Nanobody design against ribonuclease VapC

The site on ribonuclease VapC posed a problem of mixed chemistry: on its largely helical surface, leucine and methionine lay among acidic, basic and amide side chains. Burying nonpolar groups generally favors binding, whereas burying polar ones costs them their water. Every structure and binding effect here was inferred by computation, not observed in an experiment.

Target sequence: MSLYLDTSVLVAALTNEEETTRMQDWLGAQAPEDLSISDWVVTEFSSALSIKLRMGQITVTDRANSLAMFTRLRTESFGVMPVTSQNFRTAARFSDQYALGLRAGAALHLAVCADHGATLCTLDRRLAEAGPQVGLATTLL

Starting nanobody: QLQLVESGGGLVQAGGSMRLSCAASRNALFYEVGWHRQAPGKQRELVAKILLDEIDYADSVKGRFTISRDNTKNTVYLQMNSLKVEDTAVYYCAARFPISDRTYWGQGTQVTVSS

Folding the sequences together gives this model.
Amino acid sequence: MSLYLDTSVLVAALTNEEETTRMQDWLGAQAPEDLSISDWVVTEFSSALSIKLRMGQITVTDRANSLAMFTRLRTESFGVMPVTSQNFRTAARFSDQYALGLRAGAALHLAVCADHGATLCTLDRRLAEAGPQVGLATTLL
Amino acid sequence: QLQLVESGGGLVQAGGSMRLSCAASRNALFYEVGWHRQAPGKQRELVAKILLDEIDYADSVKGRFTISRDNTKNTVYLQMNSLKVEDTAVYYCAARFPISDRTYWGQGTQVTVSS
């Protein structure tokens, strides 16, 4: 019932990427009350757009439009899960499982999902494979 | 692919009212959905559009037309009141994700306002 969207889903849906059309169609097909992000996604989304701008992949106008749309979705449609000190500690514990290959940001998504009993939705294959190994439901989009 | 089907068009006398419906094949809440119209020999023009809680109208229809959305039916409506002969046109529903270069169009529905 509760679907947590990681940053990869939002970047694909709200910027021009190979998966953009497919992610927009998938997002549009969901019931808005089932969708959540976290404050970590807010940070990562802003960072991802700044990187794309520095690399010349988007214009200043493109970035402004994508940020505006993200803000509307965040305030009007998505549930927003806070990130707690406990979530950071849980993420560290997940990261200690070295065979999973988790980067810190990915581990934090898993920790938030664990805290709320949410299913992680992601375009990141490694993250989607790691979730079940720490007892979490995942969906690779 | 998102499919849009318009309905509700037909003949109406000047001063009358008519409601158009645009049914989407699936949830289109995150899409900018709009009504456009094209009178014979004229360019297609935006009439009204809705994205989440933002609504915009063409000056020529402000105060007479109302766009609304029913998310439980995946349907966007255009309520047209105080109709004028110059409102006669084919009305098209369009949907676009705001930053996408792709627009999905319906087939159109004829609205004819007789004097």

Numbering runs sequentially along each chain and follows no antibody scheme. Each trial mutated the current lead, the best design up to that point.

Trial 1. What F97Q+I99S produced was weaker predicted binding. In the binder's CDR3, Phe97 had rested against target Ala13, Leu14 and Gln24, and Ile99 against target Leu14, Thr15 and Asn65. The polar variant could not be placed reliably. Losing nonpolar cover around target Leu14 was a plausible cause, though neither mutation was tested alone.

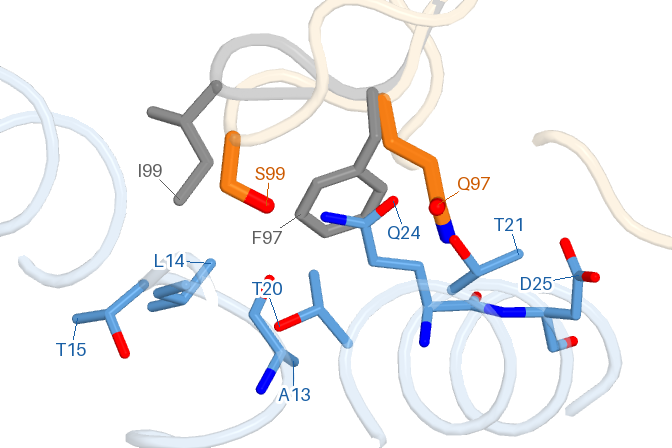
F97Q+I99S laid onto the earlier pose near target Ala13, Leu14 and Gln24, with old side chains gray, new ones orange and target residues blue. Only one of the repeated predictions is pictured each time, with dashes for its possible hydrogen bonds; only those that persist from model to model count as bonds in the text.

Trial 2. For I99V, the computed verdict was neutral, and the current lead stayed. The smaller valine kept target Thr15 and Asn65 but exchanged Leu14 for Asp62 and Ser66. Elsewhere, binder Glu54 gained packing against target Arg72 and binder Phe97 against target Thr20, while binder Tyr31 lost its hydrogen bond to target Asp25. These changes may have offset one another.

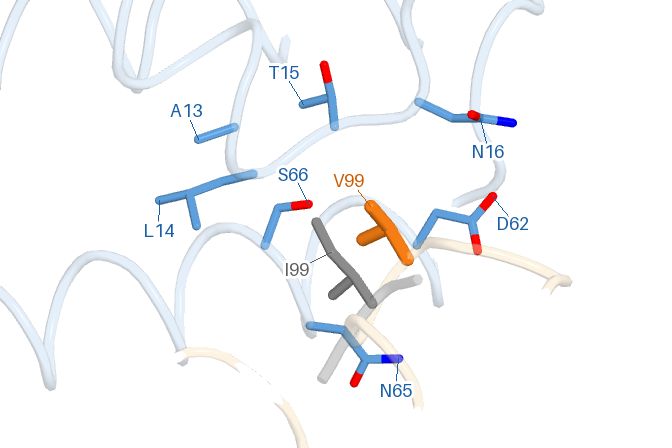
I99V beside target Leu14, Thr15, Asp62, Asn65 and Ser66.

Trial 3. The F30L variant was predicted to associate less readily than the current lead. Phe30, in the binder's CDR1, had lain against target Leu27 and Leu73, and its replacement left no dependable binding geometry. Leucine is also nonpolar but smaller, and perhaps filled that space poorly in this version of the binder.

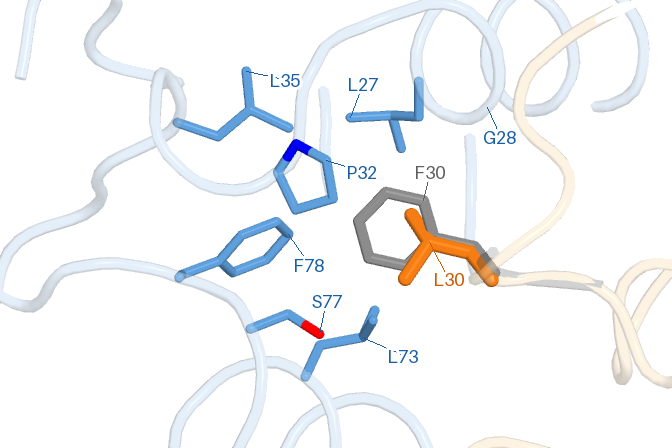
F30L near target Leu27, Pro32 and Leu73.

Trial 4. Y104F left modelled binding about the same and was not adopted. The binder's CDR3 tyrosine had only grazed target Thr21 and Asp25, and phenylalanine made no persistent contact. The hydroxyl apparently contributed little at this peripheral position.

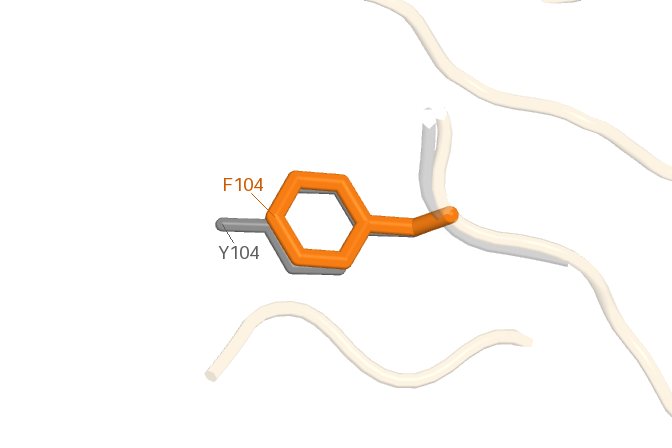
Y104F, with the old binder laid onto the new pose and no target residue close enough to draw.

Trial 5. S100Y was evaluated, and the predicted verdict was a loss. Ser100 in the binder's CDR3 had no regular partner on the target, so lost contacts did not explain why the variant's placement became uncertain. The much larger ring may have crowded the interface or altered the loop.

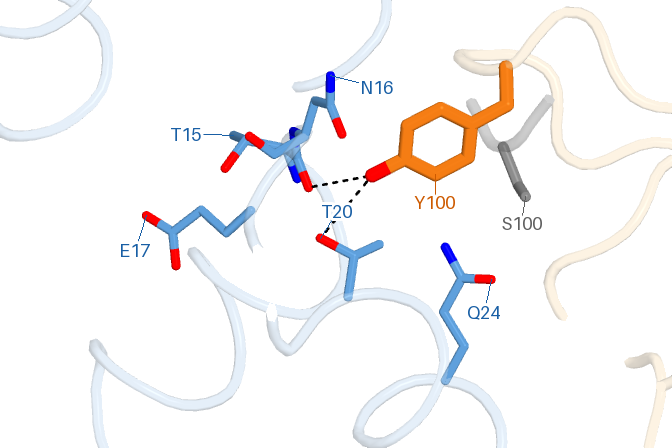
S100Y near target Thr15, Glu17, Thr20 and Gln24.

Trial 6. With F30N, the nanobody was expected to engage VapC less readily than the current lead. No convincing complex emerged once a small amide replaced the ring that had met target Leu27 and Leu73. Leucine side chains offer no hydrogen bonds, which probably made them poor neighbors for asparagine.

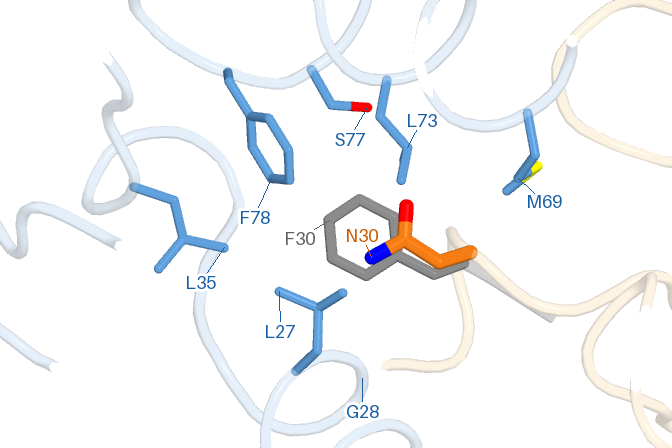
F30N near target Leu27, Met69 and Leu73.

Trial 7. What I99Y yielded was weaker computed binding. Binder Ile99 had fitted against target Leu14, Thr15 and Asn65, whereas the tyrosine variant had no well-defined position. Since valine had been tolerated, the site seemed to suit a compact aliphatic group better than a long aromatic one with a polar tip.

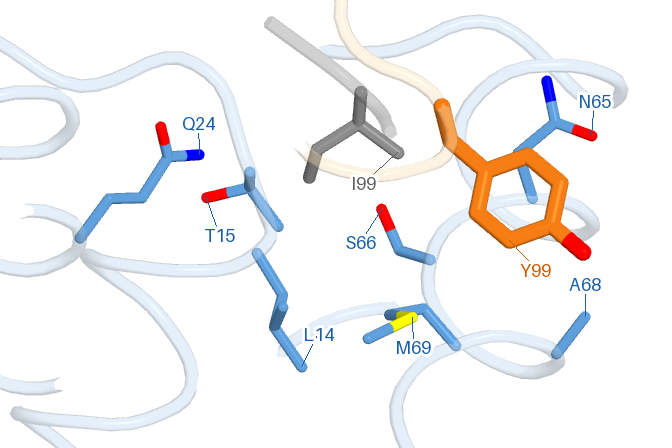
I99Y near target Leu14, Asn65 and Met69.

Trial 8. The modelled verdict on L52I was a loss. Leu52, in the binder's CDR2, had leaned on target Arg72, and the variant could not be positioned with confidence. Isoleucine has the same size but branches nearer the backbone, suggesting that shape mattered here beyond hydrophobicity.

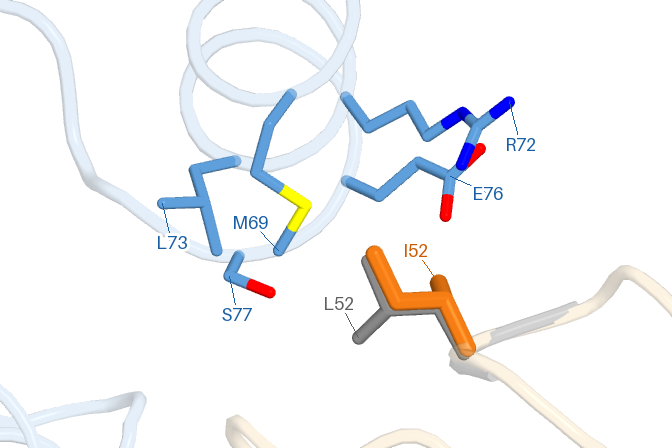
L52I laid onto the earlier pose near target Arg72, Leu73 and Glu76.

Trial 9. The F30S variant associated less readily than the current lead in the prediction. No trustworthy arrangement replaced the contacts of binder Phe30 with target Leu27 and Leu73. Serine, like asparagine, was probably too small and polar to cover this patch.

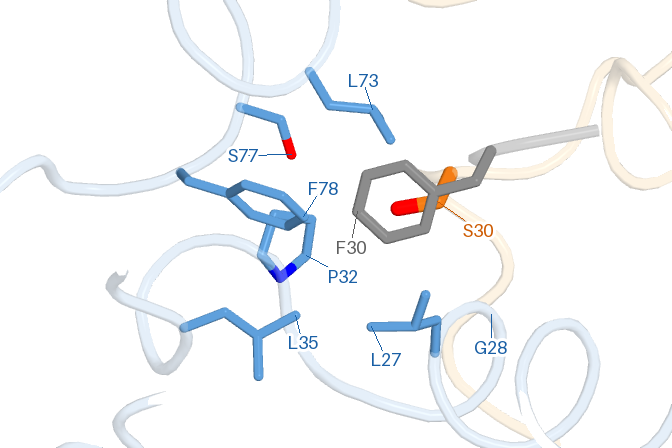
F30S near target Leu27, Leu35 and Leu73.

Trial 10. I99L produced tighter predicted binding, and the variant became the current lead. Leucine kept target Asn65, added Ser66 and gave up Leu14 and Thr15. Binder Leu51 gained a backbone hydrogen bond to target Arg72, binder Glu54 packed against that same arginine, and binder Tyr31 took over from Asn27 in touching target Gly28. Moving the side-chain branch outward, while staying aliphatic, may have let the whole interface settle differently.

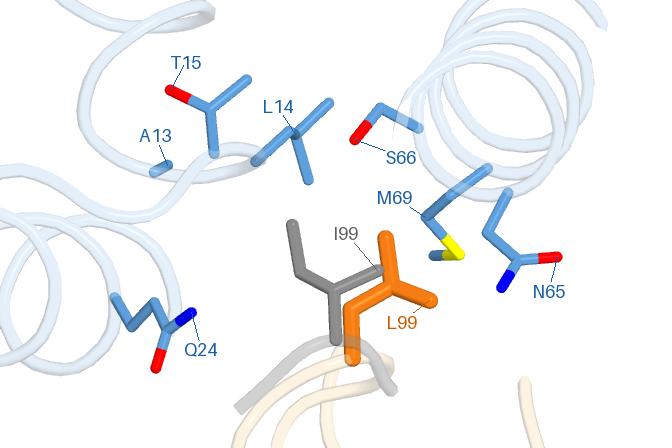
I99L near target Leu14, Asn65, Ser66 and Met69.

Trial 11. For L29I+F30L, the computed verdict was a gain, and both mutations were carried forward. In the binder's CDR1, position 29 kept its contact with target Pro32. Binder Phe30 had by now been touching target Pro32, Leu35, Leu73, Ser77 and Phe78, whereas Leu30 met target Leu27 and Pro32. F30L alone had fared worse in trial 3, so leucine's fit apparently depended on binder Ile29, Leu99 or both. Neither new mutation could be credited separately, and the contacts did not explain the gain.

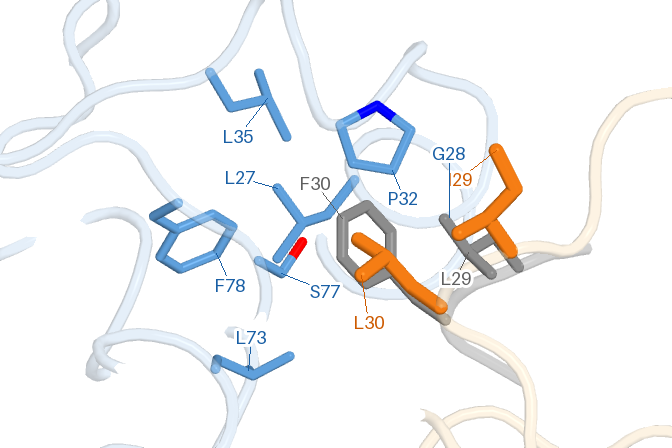
L29I+F30L near target Leu27, Pro32, Leu35 and Leu73.

Trial 12. The P98F variant was predicted to associate far less readily than the current lead. Pro98 in the binder's CDR3 had sat against target Met69, and no credible complex was found with phenylalanine. Proline restricts the backbone, so the mutation may have loosened the loop while adding more bulk than the site could hold.

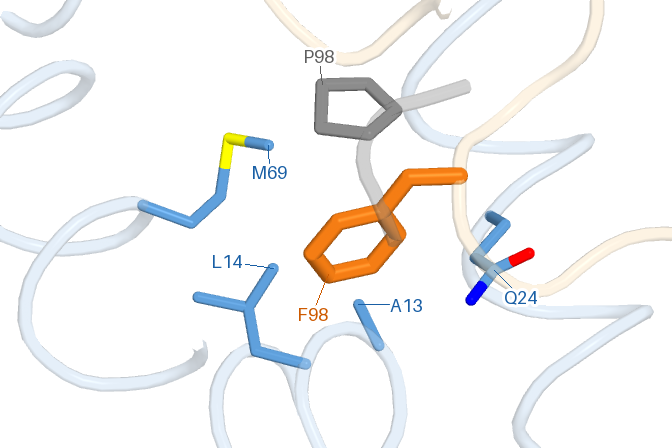
P98F near target Ala13, Leu14, Gln24 and Met69.

Trial 13. What F97Y brought was much weaker modelled binding. In the current lead, Phe97 lay against target Gln24, Leu27 and Gly28, and one added hydroxyl left the binding mode unresolved. That group may have lacked room, or been buried without a hydrogen-bond partner.

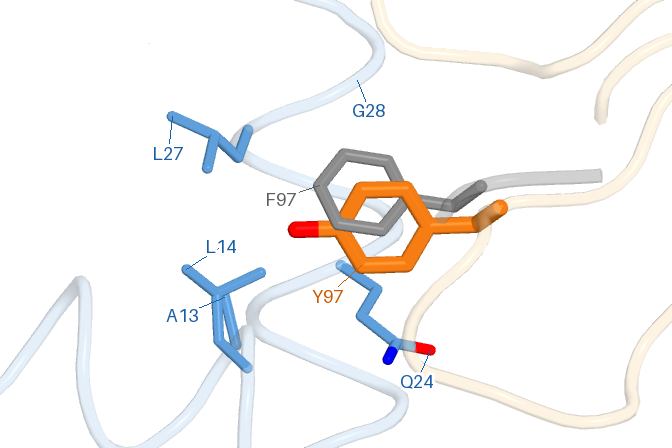
F97Y laid onto the earlier pose near target Gln24, Leu27 and Gly28.

Trial 14. D53Y was evaluated as a predicted gain and entered the current lead. Asp53, in the binder's CDR2, had made a backbone hydrogen bond to target Glu76 but also held a negative charge near that glutamate. Tyrosine packed against it without the hydrogen bond. Relief of charge repulsion was the likely benefit, perhaps helped by the new packing.

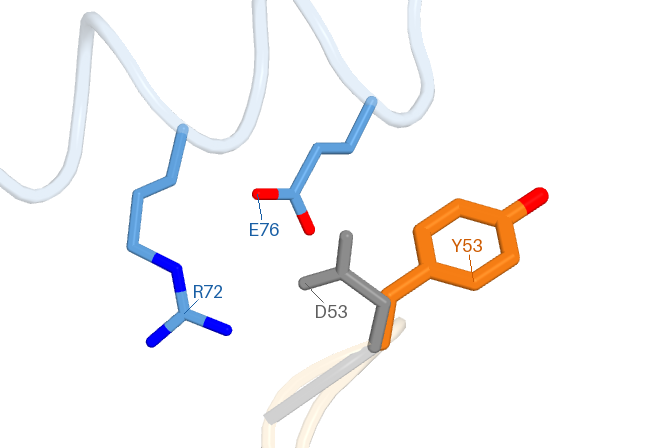
D53Y beside target Arg72 and Glu76.

Trial 15. The Y53K variant was expected to associate more readily than the current lead, and replaced it. Lysine kept the packing against target Glu76 and restored the backbone hydrogen bond, while binder Leu52 regained contact with target Arg72. The progression from acidic to neutral to basic suggested charge complementarity, although no salt bridge from the lysine appeared in the model.

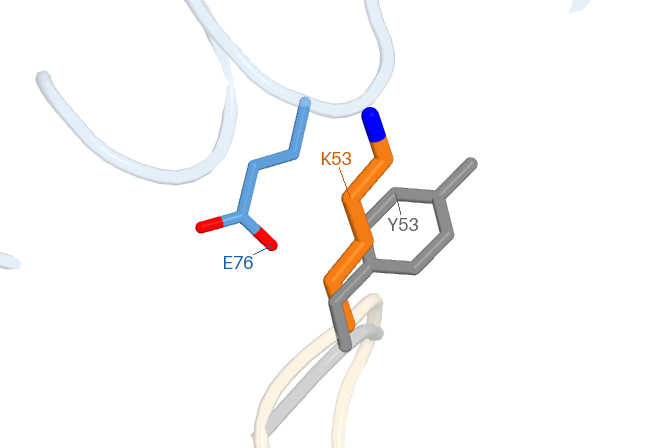
Y53K beside target Glu76.

Trial 16. N27Q+S100D produced far weaker predicted binding and was discarded. Asn27 in the binder's CDR1 had hydrogen-bonded to the backbone of target Ala29 and Gln30, and binder Ser100 by now bonded to target Gln24. The variant had no reliable placement. Glutamine's extra length could have spoiled the bonding geometry, or aspartate's charge could have been costly to bury, but the trial did not separate the two.

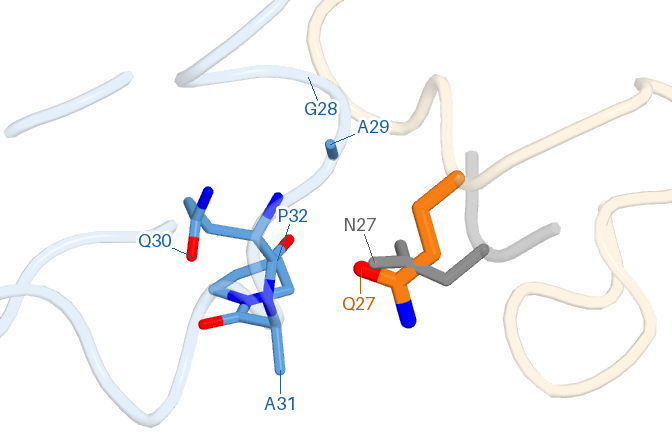
N27Q near target Gly28, Ala29, Gln30 and Pro32.

The best design overall came from trial 15. It carried L29I+F30L+D53K+I99L relative to the start and was predicted to bind far better, with a confidently modelled interface.

Final nanobody: QLQLVESGGGLVQAGGSMRLSCAASRNAILYEVGWHRQAPGKQRELVAKILLKEIDYADSVKGRFTISRDNTKNTVYLQMNSLKVEDTAVYYCAARFPLSDRTYWGQGTQVTVSS

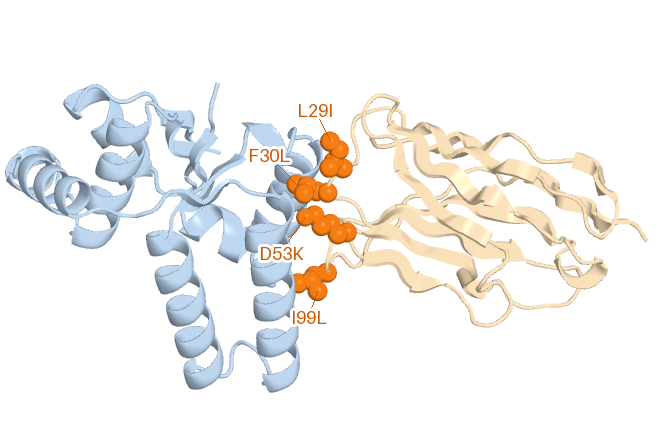
The whole final complex, with the target pale blue, the binder pale orange and side chains that differ from the start as orange spheres.

The predictions favored a closely fitted nonpolar CDR3: Phe97 against target Gln24, Leu27 and Gly28, Pro98 against target Met69, and Leu99 against target Leu14, Asn65, Ser66 and Met69. In CDR1 they favored the nonpolar pair Ile29 and Leu30 over target Leu27 and Pro32. In CDR2 they favored Leu52 against target Arg72 and a basic residue at position 53 beside target Glu76. Polar contacts completed the modelled interface, with binder Asn27 bonding to the target backbone, binder Ser100 to target Gln24, and binder Arg102 forming a salt bridge with target Asp25.

On the binder, the predictions disfavored small polar residues at position 30, an acid at 53, and aromatic replacements at 98, 99 or 100, along with the pairs F97Q+I99S and N27Q+S100D. Even the conservative F97Y and L52I lowered predicted binding, as did F30L in the starting design, so a side chain's exact shape and neighbors appeared to matter alongside its chemical class.